The surface this binder covers, on a bacterial CENP-V/GFA domain-containing protein, is a patch of strands bearing hydrophobic side chains, bordered by loops that mix charged, polar and nonpolar residues. The binder is a 75-residue miniprotein that meets it with two helices.

Target sequence: MSIKKGSCLCGEVHFEVEGDFESFFLCHCGRCRKDTGSSHAANLFSSSATLRWLTGQDKVKVFTLPSTLHTKSFCSVCGSALPNIQMEGDLLVVPAGSLDSELFFKPNAHINISGKAEWDQDFETLPKIDNDPVNA

Starting binder sequence: MSGLERLKERIMRGAFRRTKRLLKITKRTMQRVNRIQRRSSSRMAKRTVRMLRERKTLLMIRVMANIPLVDELQQ

A model of the two together, with the target as the first chain:
């Protein structure tokens, strides 16, 4: 069993996940795109790992889109996506980008590809610029 | 509650129950994987772990397929 650590952008929230992830999916549905402001959401899923808030739990907010199962947890200070518990405790969902620990676990699949944005293609053919203007 | 709303609720409850069942099976599968890995590193054990991990991935694909069913009915 492993322990992974993560945090929000502003550092107010820190958490740990103890246990194994069962899957890592890249979801291209419209709700995931709106949720993240990106081409897809990148989430890890576990039915067995446990989440522990280390600091800042009082700053974690949860939103569920009415009449759906779509749930988002985020830092109320900076807006960063954070882990959430779904299915009445049976499913832990962790945004991959919220983890500070090295993951060593590649995505299993893209899902909901019928929902892809028209601009979500051929990313690997774009110029690759290694210029880091700000270290934050 | 309208007949359409009643049908949506019934479908939602069904999808929710199926998803919880699949998650329970997934959890049991991972527990089995972890036990085998702690107890053995033989070729047979590695093969068994590989098979169970593939099954787990397929189960989670089924979980993800059930979650949006209710969302599609809202449109």

All structures and binding effects here are computed estimates that only experiments could confirm. Each design edits the baseline, the best binder so far, and is compared with it.

## Design 1: position 61

Binder Ile61, on the second helix, rests against target Phe25. Is leucine in place of Ile61 a gain, a loss or neutral for predicted binding?

A predicted gain, and the edit is kept. Leucine meets the same ring, so its different branching may fit better, or its stronger helix preference may help.

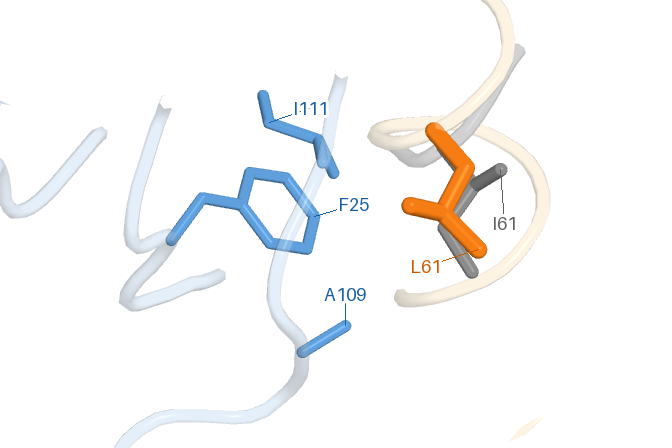
Leucine (orange) in place of Ile61 (gray), with target Phe25, Ala109 and Ile111 (blue). The close-ups each come from a single predicted structure, whose polar contacts are dashed; some don't hold up in repeat predictions, and the text doesn't count them.

## Design 2: position 57

Suppose the second helix has valine in place of Thr57, which touches target Asn108. Would that be an upgrade?

No, a large predicted downgrade. No reliable bound arrangement emerges, so contacts cannot explain why so small an edit costs so much here.

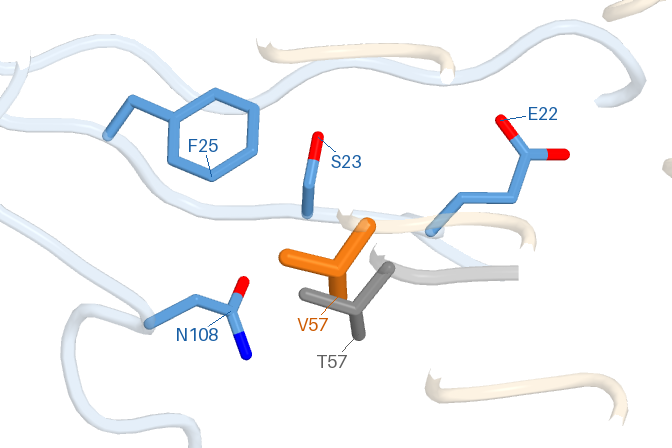
Valine in place of Thr57, overlaid on the baseline pose, with target Glu22, Ser23, Phe25 and Asn108.

## Design 3: position 74

Near the binder's end, Gln74 hydrogen-bonds to the backbone of target Pro66. Is weaker binding predicted with glycine in place of Gln74?

No, comparable binding is predicted. Glycine makes no lasting contact, suggesting that the hydrogen bond is worth little.

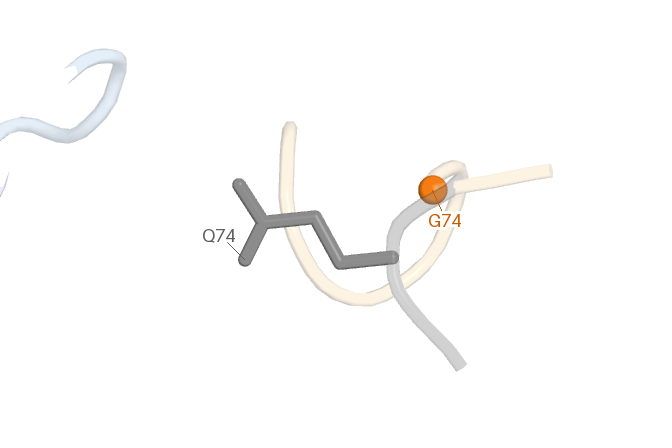
Glycine in place of Gln74, with the baseline overlaid on the new pose and no target residue near enough to draw.

## Design 4: position 74

Asparagine in place of Gln74 shortens the side chain that reaches target Pro66. Is this a gain, a loss or neutral?

Neutral, by prediction. Asparagine only grazes target Ser67, and binder Met12 leaves target Thr68 at no evident cost.

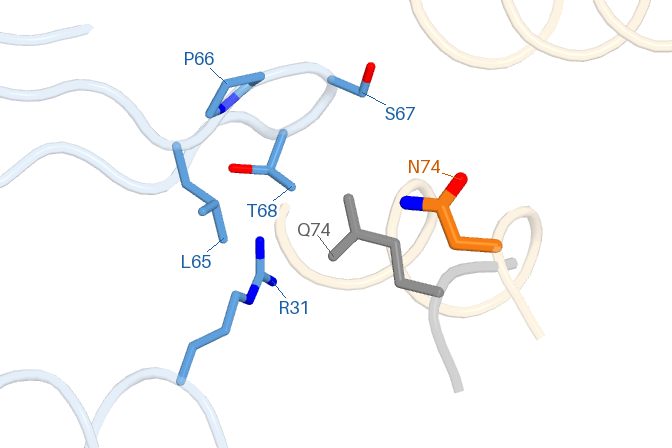
Asparagine in place of Gln74, with target Arg31 and Leu65 through Thr68.

## Design 5: positions 20 and 23

On the first helix, binder Lys20 pairs with target Glu88 and Asp90 and bonds to the Met87 backbone, while binder Leu23 nestles against target Met87, Asp90 and Leu91. Would serine in place of Lys20 and arginine in place of Leu23 be an upgrade?

No, a large computed downgrade, with no dependable pose. Losing salt bridges and putting charge into a hydrophobic contact could both contribute.

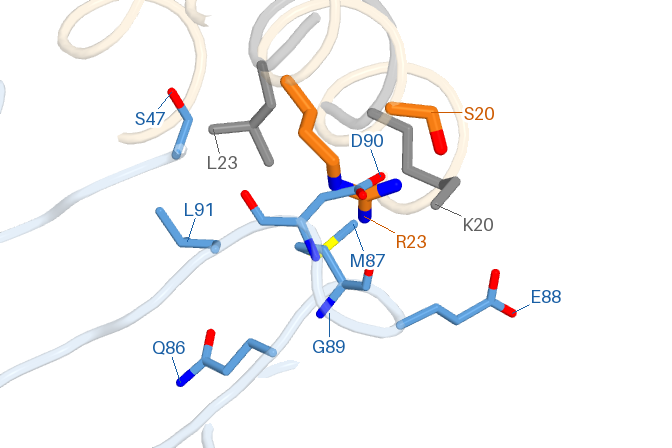
Serine in place of Lys20 and arginine in place of Leu23, overlaid on the baseline pose, with target Met87, Glu88, Asp90 and Leu91.

## Design 6: position 68

Binder Pro68, on the second helix, only brushes target Arg31. Would weaker binding be expected with histidine in place of Pro68?

No, far better binding is expected, and this becomes the baseline. Histidine hydrogen-bonds to target Arg31 and touches Asn112. Binder Val70 now meets target Leu69, and binder Asp71 gains target Thr68 and a bond to the Leu69 backbone. Removing proline probably also lets the helix settle against this loop.

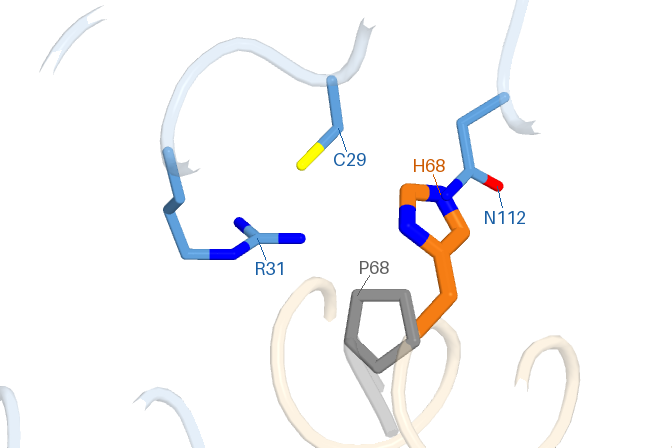
Histidine in place of Pro68, with target Cys29, Arg31 and Asn112.

## Design 7: positions 34 and 74

Binder Asn34, on the first helix, skims target Asp20, and binder Gln74 now lies against target Ser67 and Thr68. Are tryptophan in place of Asn34 and phenylalanine in place of Gln74 together a gain, a loss or neutral?

A predicted loss. Neither ring finds a stable partner, and the binder shifts, giving up first-helix contacts with target Met87 and Glu88, which may explain the cost.

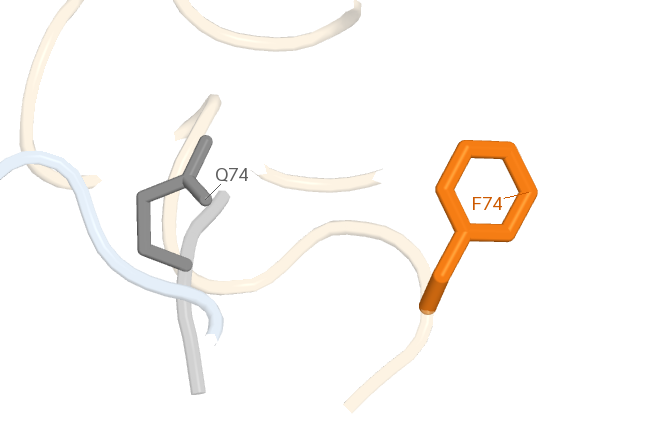
Phenylalanine in place of Gln74, with the baseline overlaid on the new pose and no target residue near enough to draw.

## Design 8: position 64

Binder Met64 sits on the target's strand residues Phe25, Phe45 and Ile111. Would tyrosine in place of Met64 be an upgrade?

No, the modelled downgrade is large. Tyrosine keeps those partners and adds target Cys27, while binder Met30 loses target Glu22. A rigid ring with a polar tip likely suits this hydrophobic patch less than flexible methionine does.

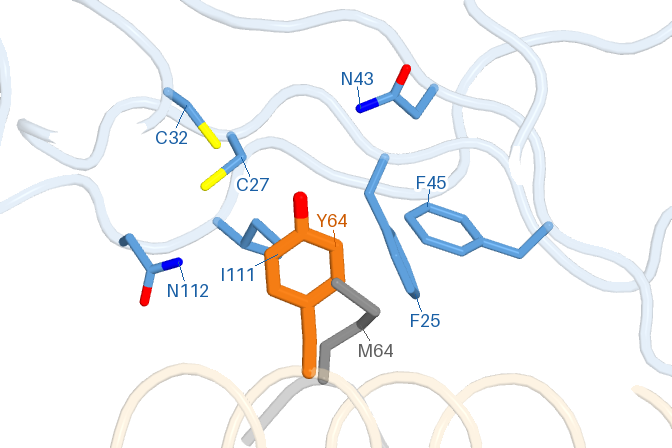
Tyrosine in place of Met64, with target Phe25, Cys27, Phe45 and Ile111.

## Design 9: position 74

Is weaker binding predicted with arginine in place of Gln74, which borders target Ser67 and Thr68?

No, predicted binding is similar. Arginine keeps both and reaches target Leu65, and binder Phe16 gains target Leu69. Extra contacts need not improve a design.

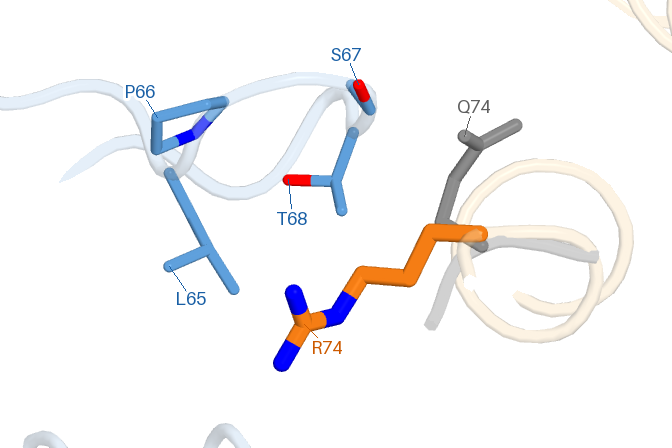
Arginine in place of Gln74, with target Leu65 through Thr68.

## Design 10: positions 23 and 67

Binder Leu23 contacts target Met87, Asp90 and Leu91, and binder Ile67 contacts target Leu69. Do tyrosine in place of Leu23 and aspartate in place of Ile67 make a gain, a loss or no difference?

A large predicted loss, without a trustworthy pose. Either bulk at the first site or charge beside a leucine at the second could be responsible.

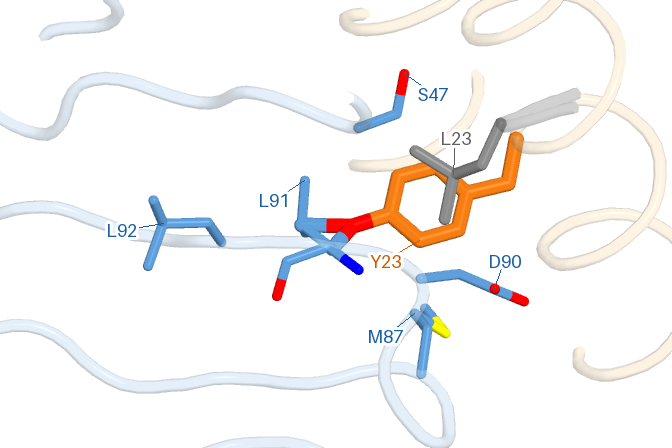
Tyrosine in place of Leu23, with target Ser47, Met87, Asp90 and Leu91.

## Design 11: positions 16 and 71

Binder Phe16 leans on target Met87 and Glu88. Binder Asp71 forms a salt bridge with target Arg31, touches Thr68 and bonds to the Leu69 backbone. Would methionine in place of Phe16 and tryptophan in place of Asp71 be an upgrade?

No, a predicted downgrade. Methionine keeps both partners, while tryptophan touches target Arg31 and His70 without the salt bridge or backbone bond. Binder His68 also loses its hydrogen bond. These polar losses are plausible causes, though neither edit is isolated.

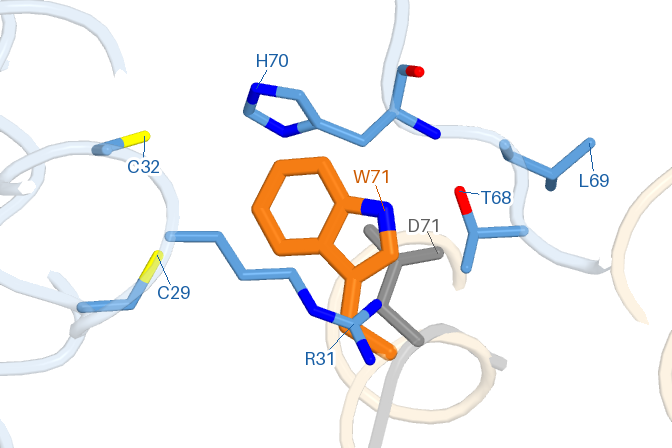
Tryptophan in place of Asp71, with target Arg31, Thr68, Leu69 and His70.

## Design 12: position 23

Binder Leu23 adjoins target Met87, Asp90 and Leu91. Is lysine in place of Leu23 predicted to weaken binding?

Yes, weaker binding is expected. Lysine pairs with target Asp90 and touches Ser47 but leaves Met87 and Leu91, and binder Lys20 loses its bonds to target Met87 and Glu88. The new salt bridge apparently cannot repay those losses.

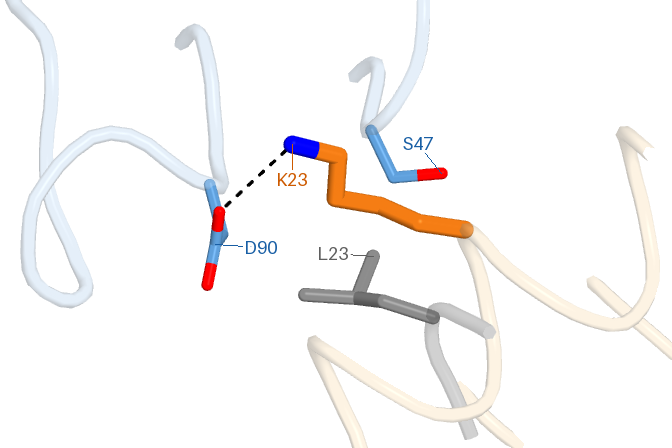
Lysine in place of Leu23, with target Ser47 and Asp90 and the baseline overlaid on the new pose.

## Design 13: position 74

Is threonine in place of Gln74, the neighbor of target Ser67 and Thr68, a gain, a loss or neutral?

The prediction is neutral. Threonine bonds to the backbone of target Ser67, but contacts this near the helix end seem to matter little.

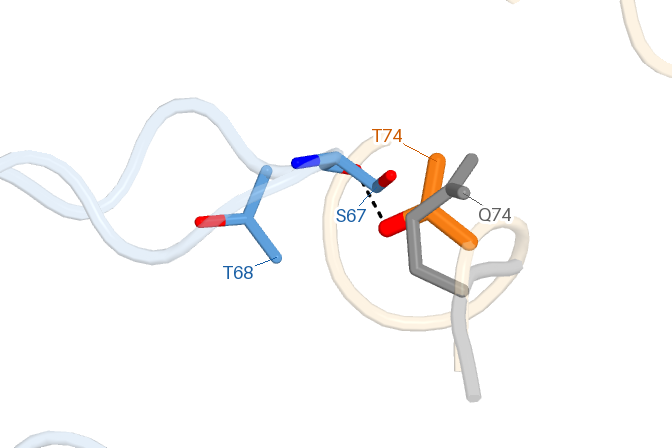
Threonine in place of Gln74, with target Ser67 and Thr68.

## Design 14: positions 57 and 70

Binder Thr57 touches target Asn108, and binder Val70 touches target Leu69. Suppose we have valine in place of Thr57 and alanine in place of Val70. Is that an upgrade?

Yes, a predicted upgrade, and both edits carry forward. Valine adds target Phe25, and alanine makes no lasting contact, while binder Met12 and Asp71 settle against target Leu69. Valine alone fares far worse in design 2, so its effect may depend on binder His68 or Ala70, and neither edit can take sole credit.

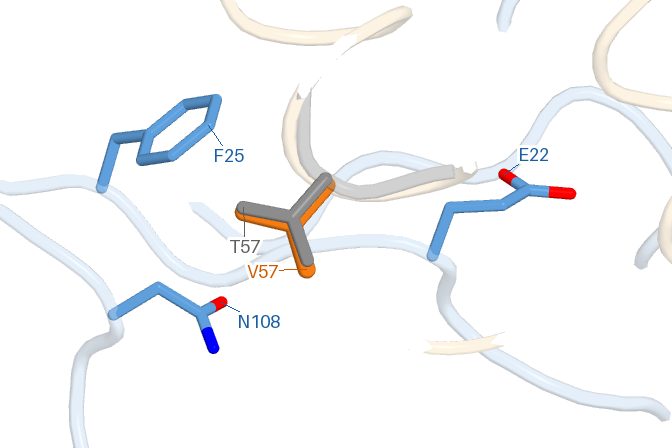
Valine in place of Thr57, with target Glu22, Phe25 and Asn108.

## Design 15: positions 60 and 68

Binder Met60 spans target Glu22, Ser23, Phe25 and Phe45, while binder His68 bonds to target Arg31 and touches Asn112. Would weaker binding be expected with isoleucine in place of Met60 and tryptophan in place of His68?

Yes, far weaker binding is predicted. Isoleucine loses target Glu22, tryptophan trades the Arg31 bond for contact with target Cys29, and binder Met64 slips off target Phe25. Either edit might unseat the second helix.

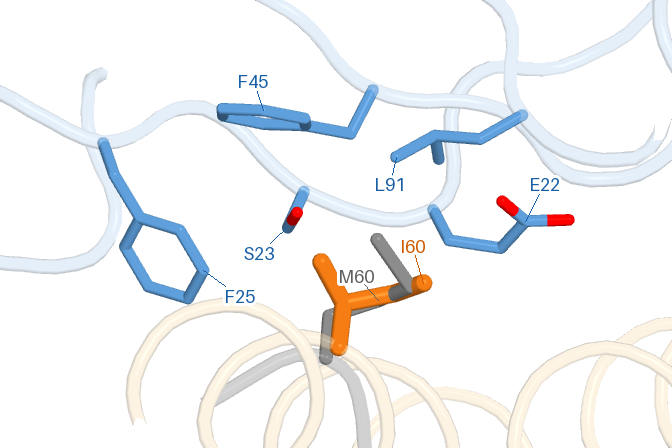
Isoleucine in place of Met60, with target Glu22, Ser23, Phe25 and Phe45.

## Design 16: position 56

Binder Lys56, on the second helix, lies along target Glu22 and bonds to its backbone. Is methionine in place of Lys56 a gain, a loss or neutral?

A computed gain, and the new baseline. Methionine keeps the packing without the bond, binder Arg53 pairs with target Asp20, and binder Lys27 gains packing with target Ser47. Packing seems to matter more here than charge.

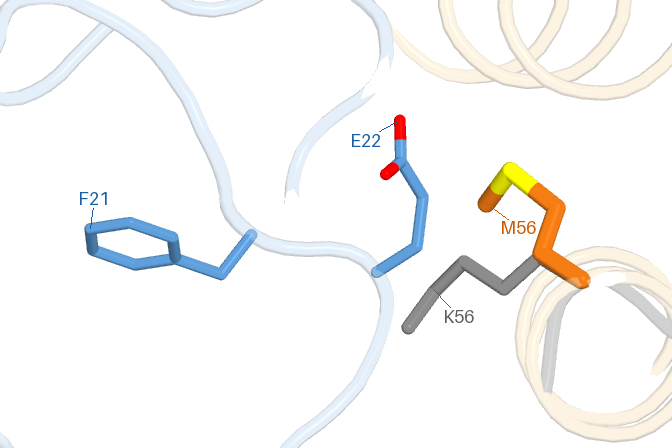
Methionine in place of Lys56, with target Phe21 and Glu22.

## Design 17: position 23

Would histidine in place of Leu23, against target Met87, Asp90 and Leu91, be an upgrade?

No, a steep predicted downgrade. Histidine retains those neighbors and hydrogen-bonds to target Ser47, which loses its bond to the backbone of binder Lys27. A polar ring probably fits this site poorly.

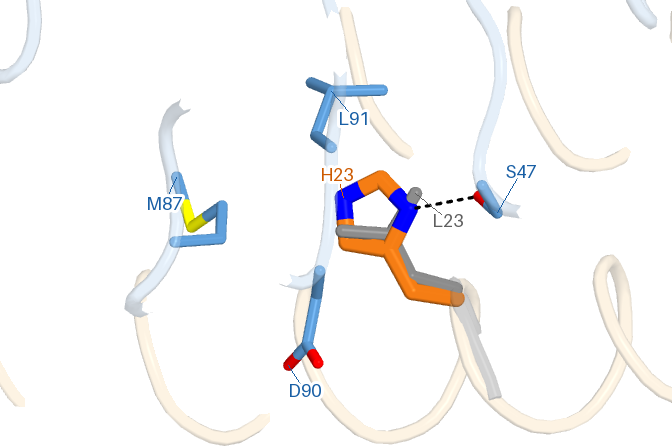
Histidine in place of Leu23, with target Ser47, Met87, Asp90 and Leu91.

## Design 18: position 30

Binder Met30, on the first helix, meets target Asp20 and Glu22. Is weaker binding predicted with glutamine in place of Met30?

No, comparable binding is expected, and the baseline stands. Glutamine keeps only Asp20. Binder Arg53 loses its salt bridge while binder Gln75 bonds to target Arg31, changes that may offset each other.

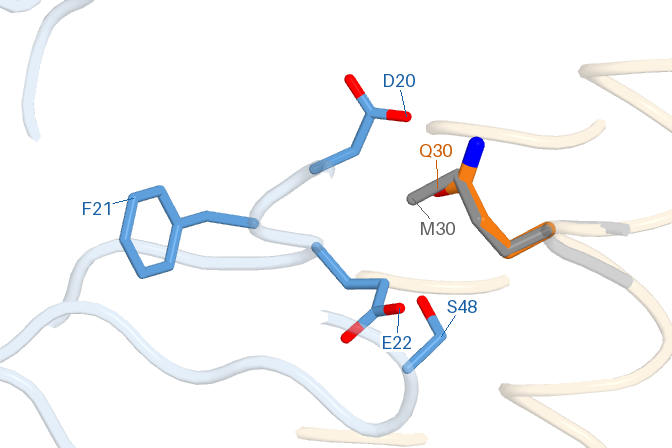
Glutamine in place of Met30, with target Asp20, Phe21, Glu22 and Ser48.

## Design 19: position 71

Binder Asp71 pairs with target Arg31 and holds Thr68 and Leu69. Is arginine in place of Asp71 a gain, a loss or neutral?

A predicted loss. Arginine puts positive charge beside target Arg31, which also loses its bonds to binder His68 and Glu72. Repulsion is the likely reason.

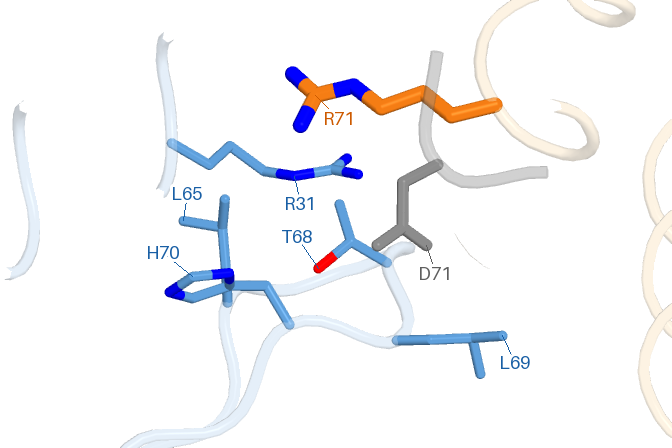
Arginine in place of Asp71, with target Arg31, Thr68, Leu69 and His70.

## What the target wants

Design 16 is the best overall, predicted to bind far better than the start. It carries Met56, Val57, Leu61, His68 and Ala70.

Final binder sequence: MSGLERLKERIMRGAFRRTKRLLKITKRTMQRVNRIQRRSSSRMAKRTVRMLRERMVLLMLRVMANIHLADELQQ

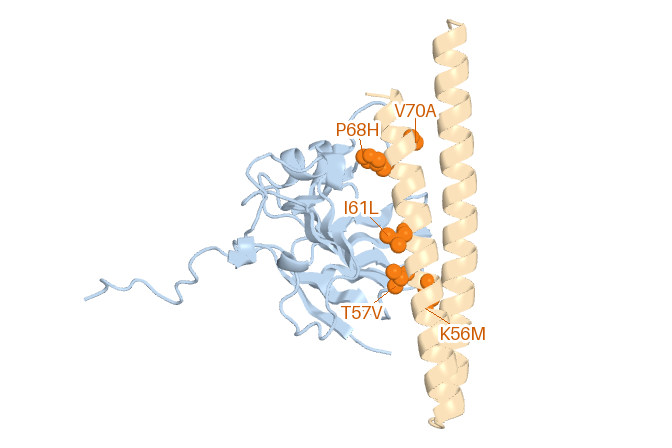
The final complex, with the target pale blue, the binder pale orange and side chains that differ from the start as orange spheres.

The predictions favor nonpolar, nonaromatic side chains over the target's strands: binder Met60, Leu61 and Met64 on the patch formed by target Phe25, Phe45 and Ile111, and binder Met56 along target Glu22. Binder Val57 is supported only in the company of His68 and Ala70.

On one flank, they favor binder Leu23 against target Met87 and Leu91, with binder Lys20 reaching target Glu88 and Asp90, although that lysine is never edited alone. On the other, they favor a hydrogen-bonding side chain and an acidic one, binder His68 and Asp71, facing target Arg31.

In the binder, they disfavor charged or polar replacements at 23, tyrosine at 64, proline at 68 and positive charge at 71. Position 30 tolerates glutamine, and position 74 accepts varied single edits with little predicted effect.